# Changing a minibinder against a bacterial protein-tyrosine-phosphatase

A glutamate projects from a helix of the target, a protein-tyrosine-phosphatase from Pseudomonadota, and two helices of a 67-residue minibinder converge on it. Structures and outcomes here are computed rather than measured, so read every effect on binding as a prediction.

Target sequence: MFNNILMVCIGNICRSPSAEYLLKHKLAHKPNVIVHSAGLGALVDKPIDPSAGQLLTANGVDAEAHRARQLSTDMLLKADLILVMEQRHIKGVTDLAQQVSGKTFLLGKWSQNQAVPDPYRKSMEAFEHVYKQIDQFTDDWLKYL

Starting binder: WDKKLTPNEFIDKLLELKGKIMWLMIWIKFIRKAKSEKKREKYFNDFLNDYKEVKELIEEIKRRQEQ

Computed backbone of the complex, before any changes:
């Protein structure tokens, strides 16, 4: 039973908040499940990237409340499931708390461990590509949540 | 000025490089599917911007290996 789901990327303004808000939206019928996000090198207190936010809004998902926050060991220990964007993020997570390695997976696990590349400072087409990946990958996870 | 990369930091940098190279491949896919010369040129510019980042990261890795 997964009641606390933590999304992790580096900056916590593009990928992990998009994954957080998409999964939160898809799990709205399960109010006891907490979905949140943090960054390995967060741009603390910054809102979601405007391009990522635009795509969420266009699909009926409101992420205006998002504020980037730095990943902490406490967040990792409390999570039941930790979902990262790229293989290198797994190492960043386990460096903070080795004991969470067994609950840390790529968001793209069910799509052959496909990585979600960083769209930061790229064109809207890059953000659209990443959005479609995250949308699909969060759908893939629903079967197990 | 940069400190020499530890073995773990070197691996981390190579994994970061892998992610940047992935964008080059994504832009090539977009270029192949583009239906107008305007879009093809736009995606090629996106490719060139990411290629610049790849070059810069490679030079950083090389520099930090030589210390």

That glutamate is Glu125. It shares a helix with Ala126, His129 and Val130, just after a loop that includes Pro117 through Ser123. Another target helix presents Arg88, Lys91 and Asp95. Every residue mentioned with a number above 67 is the target's, and the rest are the binder's. Each candidate is made from and compared with the current lead, initially the starting binder.

## Asp12Trp and Trp23Ile

Asp12 grazes Lys91, while Trp23 nestles among Pro117, Asp118, Pro119, Lys122, Ala126, His129 and Val130 and hydrogen-bonds to the Asp118 backbone. What happens when Asp12 becomes tryptophan and Trp23 isoleucine?

The candidate underperforms badly in silico and cannot be placed reliably on the target. Isoleucine lacks tryptophan's broad ring and its hydrogen-bond donor, a plausible cause, although either change could contribute.

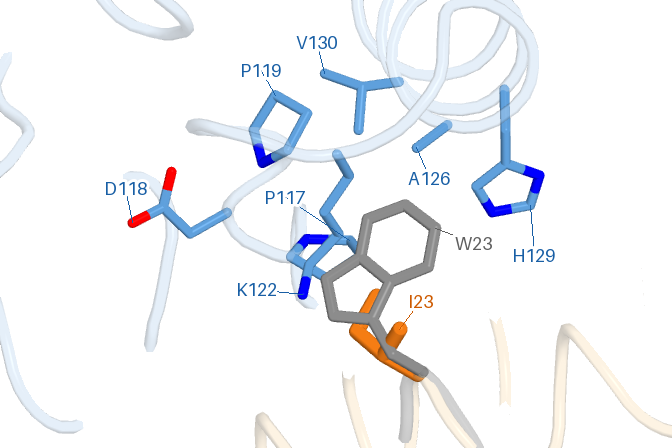
Trp23Ile is overlaid on the earlier pose, with the old side chain gray, the new one orange, and target residues including Asp118 and His129 blue. Here and below, any dashes link polar atoms that lie close in one sampled model; the discussion ignores those that don't recur across predictions.

## Lys42Tyr

Lys42, on the binder's second helix, forms a salt bridge with Glu125. How does tyrosine fare there?

This candidate is predicted to bind more weakly, and its placement is uncertain. A neutral ring probably cannot replace the charge pairing with the glutamate.

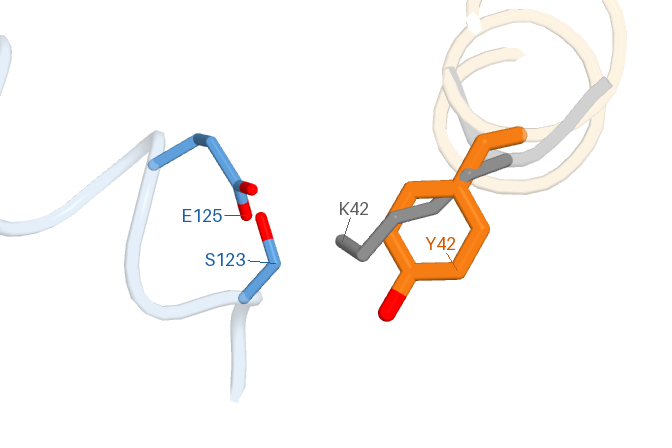
Lys42Tyr is shown beside target Ser123 and Glu125.

## Glu16Tyr

On the first helix, Glu16 rests against Arg88. What does a tyrosine do in its place?

The modelled interaction gets weaker. Tyr16 still lies against Arg88, so the contacts offer no clear explanation, though losing a negative charge near the arginine may matter.

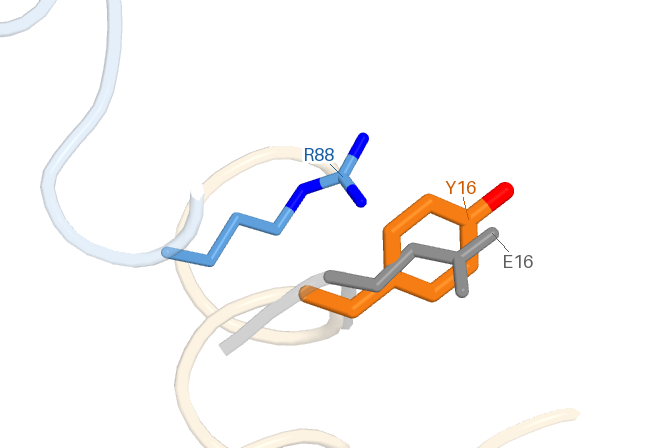
Glu16Tyr is shown with target Arg88.

## Ile26Asp and Phe30Arg

Farther along the first helix, Ile26 touches His129 and Phe30 leans on Glu125. What if they become aspartate and arginine?

The pair is computed to be unfavorable, and the binder adopts a different pose. Asp26 forms a salt bridge with Arg88 but sits near the negative Asp118. Arg30 hydrogen-bonds to the backbones of Asp118 and Tyr120 while pressing against the positive Lys122. These new bonds apparently fail to repay the like-charge encounters and the loss of nonpolar packing.

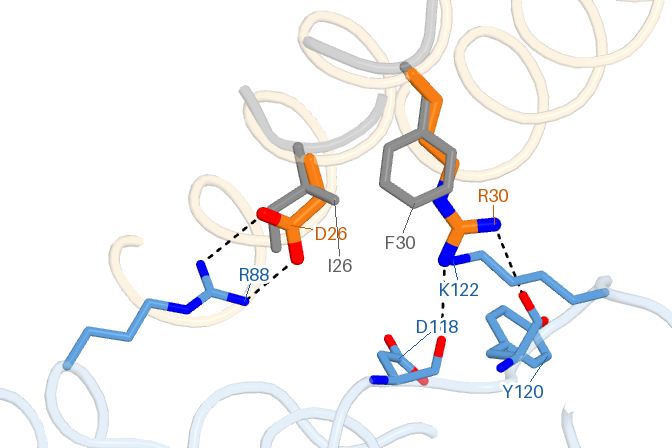
Ile26Asp and Phe30Arg appear with target Arg88, Asp118, Tyr120 and Lys122, the old binder overlaid on the new pose.

## Glu16Asp and Asp50Phe

Glu16 contacts Arg88, and Asp50, on the second helix, forms a salt bridge with Lys122. What follows from shortening the first to aspartate and making the second phenylalanine?

The result is a poorer predicted binder with no dependable pose. Removing the charged partner of Lys122 is a likely cost, but the two effects cannot be separated.

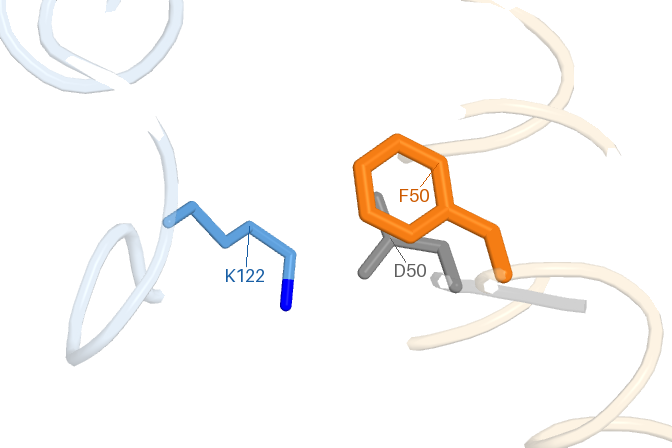
Asp50Phe is shown next to target Lys122.

## Ile26His and Glu53Trp

Ile26 sits against His129, while Glu53, on the second helix, only brushes Lys122. How do histidine at 26 and tryptophan at 53 compare?

The modelled interaction gets much weaker, and no trustworthy pose emerges. Histidine may be too polar for this spot, or tryptophan may remove a helpful charge near Lys122. The starting binder is still the current lead.

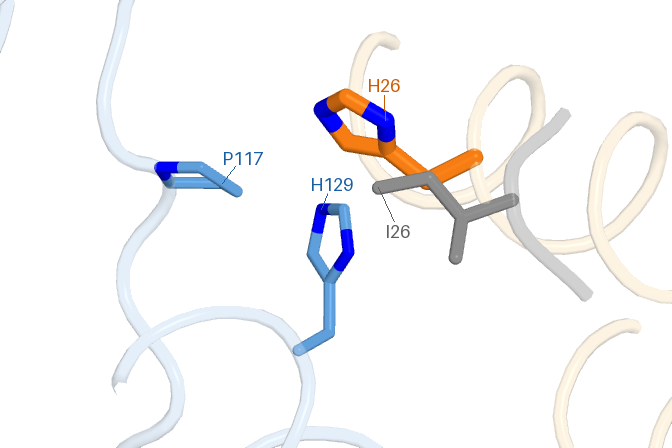
Ile26His is shown with target Pro117 and His129.

## Lys18Glu

Lys18, on the first helix, makes no lasting contact with the target. Does reversing its charge with glutamate matter?

The candidate outperforms the starting binder in silico and becomes the current lead. Glu18 has no lasting contact either, but Asn8 now hydrogen-bonds to Lys91, Ile11 packs against that lysine, and Asp12 comes near the like-charged Asp95. The effect seems indirect: a less positive helix may settle more easily beside Arg88 and Lys91.

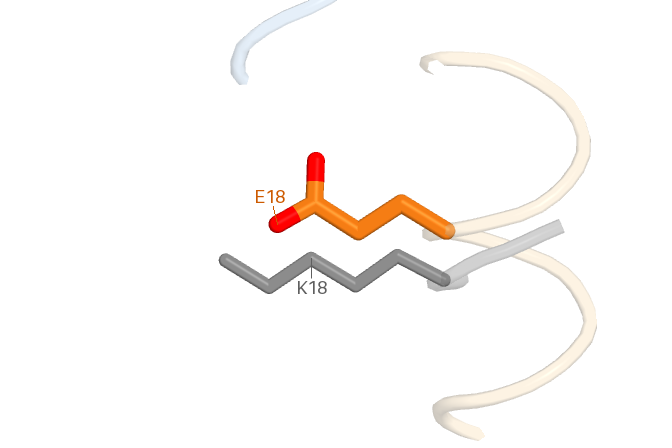
Lys18Glu is shown with no target residue near enough to draw.

## Met22Pro and Asp46Glu

In the current lead, Met22 on the first helix lies against Ala115 and Pro117, and Asp46 on the second just reaches Ser123. What comes of proline at 22 and glutamate at 46?

This candidate is predicted to bind more tightly, and both changes are carried forward. Pro22 only skims Pro117, while Glu46 hydrogen-bonds to both the side chain and backbone of Ser123. Glutamate's extra reach is an appealing explanation, especially as proline usually strains a helix, but neither change is tested alone.

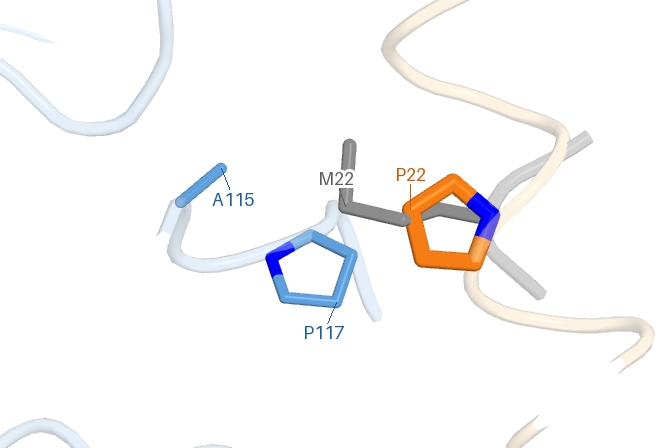
Met22Pro is shown beside target Ala115 and Pro117.

## Ile26Phe

Ile26 still contacts His129. What does the larger, aromatic phenylalanine do here?

Predicted binding is essentially unchanged, so the current lead stays. Phe26 touches Glu125, Ala126 and His129, while Trp23 gains contact with His129 and Trp27 with Glu125. The ring appears to fit, but added contact does not by itself ensure a gain.

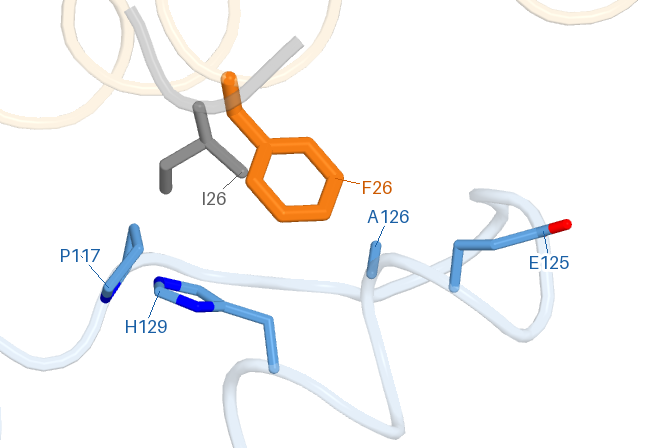
Ile26Phe is shown among target Pro117, Glu125, Ala126 and His129.

## Ile26Leu and Asp50Glu

Ile26 meets His129, and Asp50 pairs with Lys122. How do their close relatives, leucine and glutamate, perform?

Together they are computed to be unfavorable. Leu26 keeps the His129 contact and Glu50 keeps the salt bridge, so the contacts leave this result unexplained.

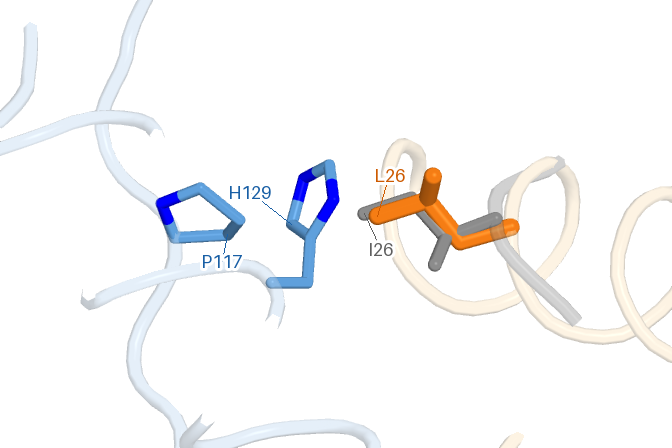
Ile26Leu is shown near target Pro117 and His129.

## Leu15Glu and Glu46Gln

Leu15, on the first helix, lies against Arg88 and Lys91, and Glu46 hydrogen-bonds to Ser123. What if Leu15 becomes glutamate and Glu46 glutamine?

The candidate is a far poorer predicted binder. Glu15 touches only Arg88, and Gln46 bonds to the Ser123 side chain but not its backbone. Lys91 also loses its hydrogen bond with Asn8, its packing with Ile11 and its salt bridge with Asp12, although Trp23 and Trp27 gain contacts. Leucine may suit the hydrocarbon stems of arginine and lysine better than an opposite charge does, but Glu46Gln could share the blame.

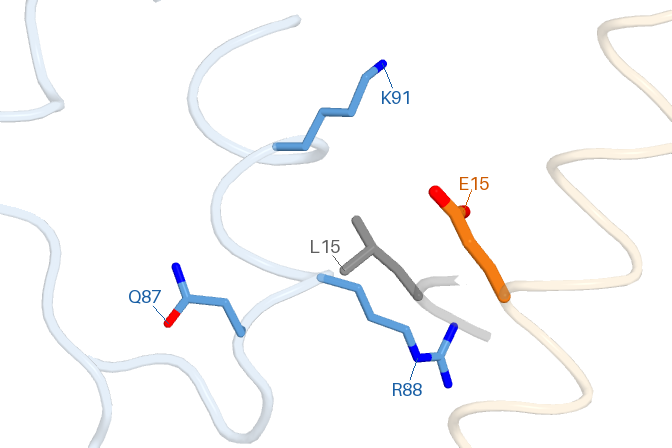
Leu15Glu is shown with target Gln87, Arg88 and Lys91.

## Ile26Phe and Phe30Met

Ile26 touches His129, and Phe30, a helical turn away, touches Glu125. What happens with phenylalanine at 26 and methionine at 30?

The modelled interaction gets stronger, making this the current lead. Phe26 packs against Glu125 and His129, and Met30 against Glu125. Trp23 again picks up His129 and Trp27 picks up Glu125, while Glu46 loses its bond to the Ser123 backbone. Since Ile26Phe alone makes little difference, the gain seems to need Met30, whose flexible chain may accommodate the neighboring ring.

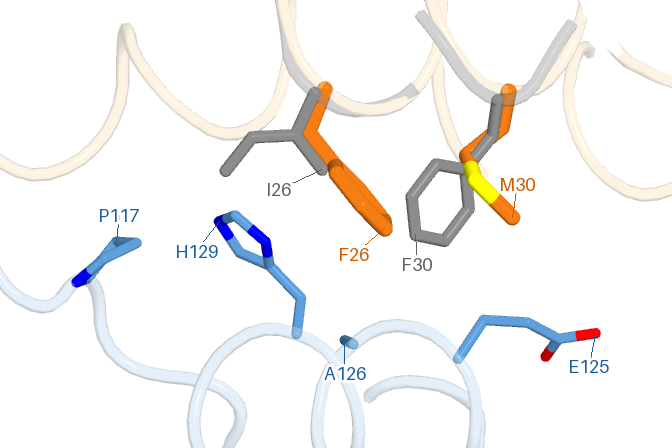
Ile26Phe and Phe30Met are shown with target Pro117, Glu125, Ala126 and His129.

## Lys42Phe and Tyr43Gln

Lys42 forms a salt bridge with Glu125, and its neighbor Tyr43 both packs against and hydrogen-bonds to that glutamate. How do phenylalanine at 42 and glutamine at 43 fare?

This candidate underperforms the current lead in silico. Phe42 rests on Ser123, and Gln43 keeps only the hydrogen bond. Glu18 gains contact with Gln87, but Trp27 loses Ala126, Met30 loses Glu125, and Glu46 no longer bonds to Ser123. The likely cost is a looser enclosure of Glu125 with no countercharge.

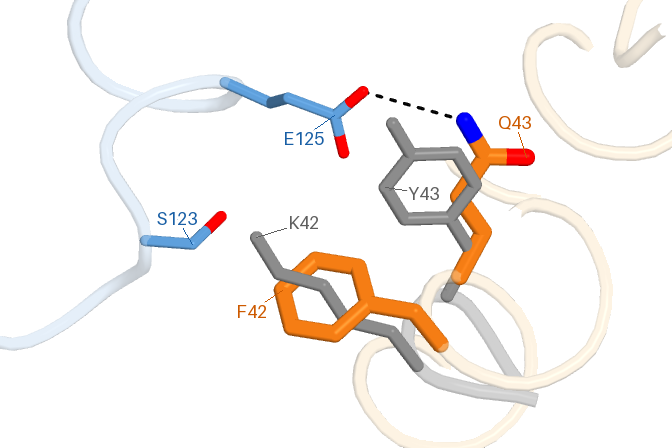
Lys42Phe and Tyr43Gln are shown beside target Ser123 and Glu125.

## Asp12Ala and Asp50Asn

Asp12 pairs with Lys91 but lies near the negative Asp95, and Asp50 pairs with Lys122. What is the effect of neutral alanine at 12 and asparagine at 50?

The candidate is predicted to bind more weakly. Ala12 packs against Lys91 and Asn50 scarcely reaches Lys122, while Glu46 regains its bond to the Ser123 backbone. Losing the salt bridges probably outweighs any relief from repulsion, though each change's share is unknown.

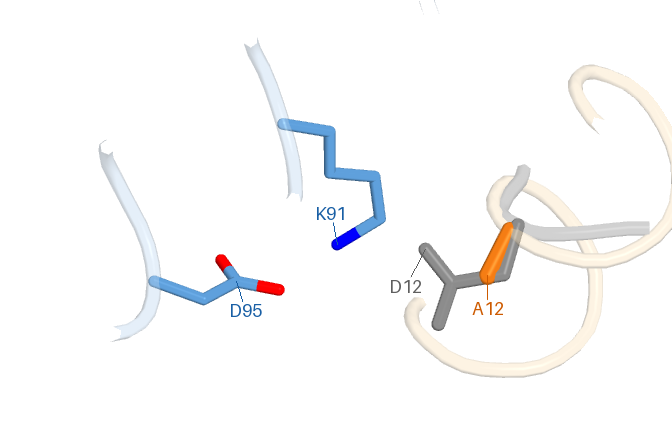
Asp12Ala is shown with target Lys91 and Asp95.

## Asn8Gln

Asn8, early in the first helix, hydrogen-bonds to Lys91. What does glutamine, one carbon longer, do here?

The change is computed to be unfavorable. Gln8 touches Lys91 without the hydrogen bond, Ile11 and Leu15 lose that lysine, Leu15 gains Gln87, and Asp12 is no longer near Asp95. The shorter amide may hold Lys91 where the nonpolar side chains can reach it.

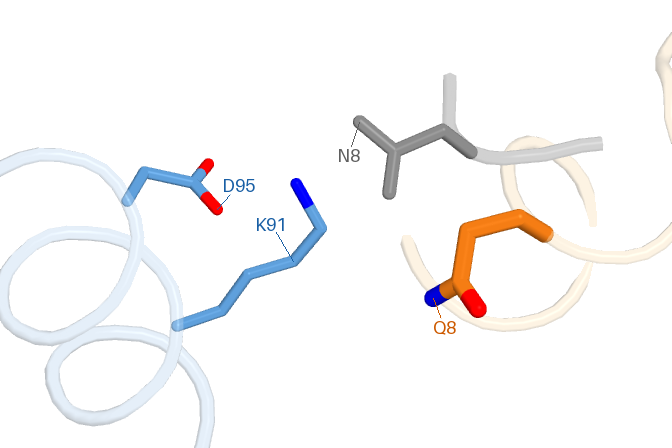
Asn8Gln is shown near target Lys91 and Asp95.

## Tyr43Lys

Tyr43 offers Glu125 both packing and a hydrogen bond. How does a positively charged lysine compare?

The modelled interaction gets far weaker. Lys43 forms a salt bridge with Glu125, but the ring's packing is gone. At the other end of the interface, Asn8 and Ile11 lose their contacts with Lys91, and Asp12 moves away from Asp95. Tyrosine's bulk may help seat the whole binder in a way that another charge beside Lys42 cannot.

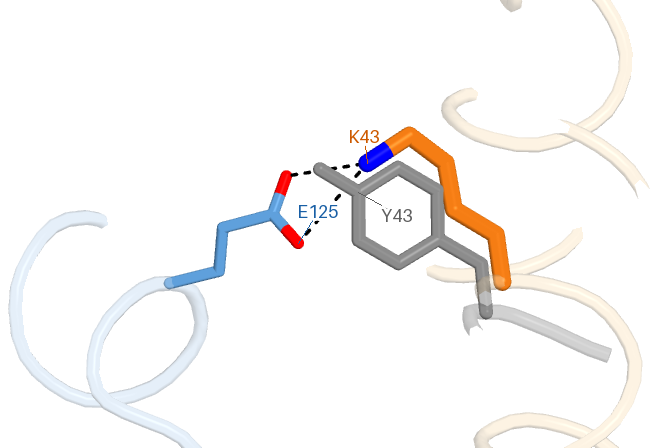
Tyr43Lys is shown with target Glu125.

## Trp23Leu

Trp23 fills the hollow between the target's Pro117 loop and His129 helix, hydrogen-bonding to the Asp118 backbone. What happens with leucine there?

The candidate is a poorer predicted binder. Leu23 reaches only Pro117 and Lys122 and cannot make the hydrogen bond. Asp50 adds packing and Glu53 a salt bridge with Lys122, but Glu125 loses its Met30 contact and Tyr43 hydrogen bond. Together with the earlier isoleucine candidate, this suggests that a smaller nonpolar side chain is not enough.

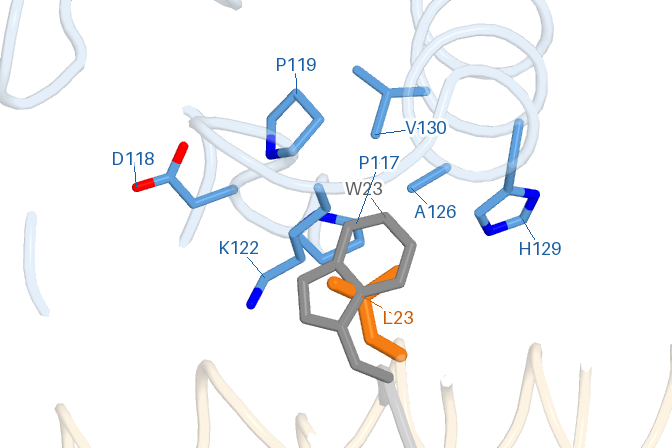
Trp23Leu is shown among target Pro117, Asp118, Pro119, Lys122, Ala126, His129 and Val130.

## The final design and what the target favors

The best design overall carries Lys18Glu, Met22Pro, Ile26Phe, Phe30Met and Asp46Glu. It is a far better predicted binder than the starting design, and its interface is modelled with confidence.

Final binder: WDKKLTPNEFIDKLLELEGKIPWLMFWIKMIRKAKSEKKREKYFNEFLNDYKEVKELIEEIKRRQEQ

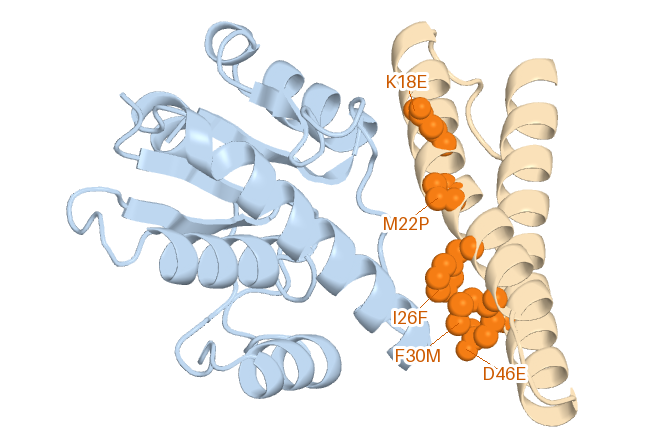
The final complex shows the target in pale blue and the binder in pale orange, with side chains that differ from the start as orange spheres.

At the center, the predictions favor tryptophan at binder position 23, filling the hollow and bonding to the Asp118 backbone. Around target Glu125 they favor a shell of Phe26, Trp27, Met30 and Tyr43, with Lys42 supplying the countercharge. Along the target loop they favor Asp50 opposite Lys122, and the combination of Glu46 at Ser123 with Pro22 at Pro117.

Target Lys91 is best served in these models by a short amide at 8, an acid at 12, and nonpolar side chains at 11 and 15. Nearby, glutamate is preferred to lysine at 18 despite having no steady contact.

The predictions argue against shrinking Trp23, removing the partners of Glu125 or Lys122, and placing polar side chains at 26 and 30, though some of that evidence comes from paired changes. They also discourage trading a well-packed side chain, such as Tyr43 or probably Leu15, for a charge simply because an opposite charge lies nearby.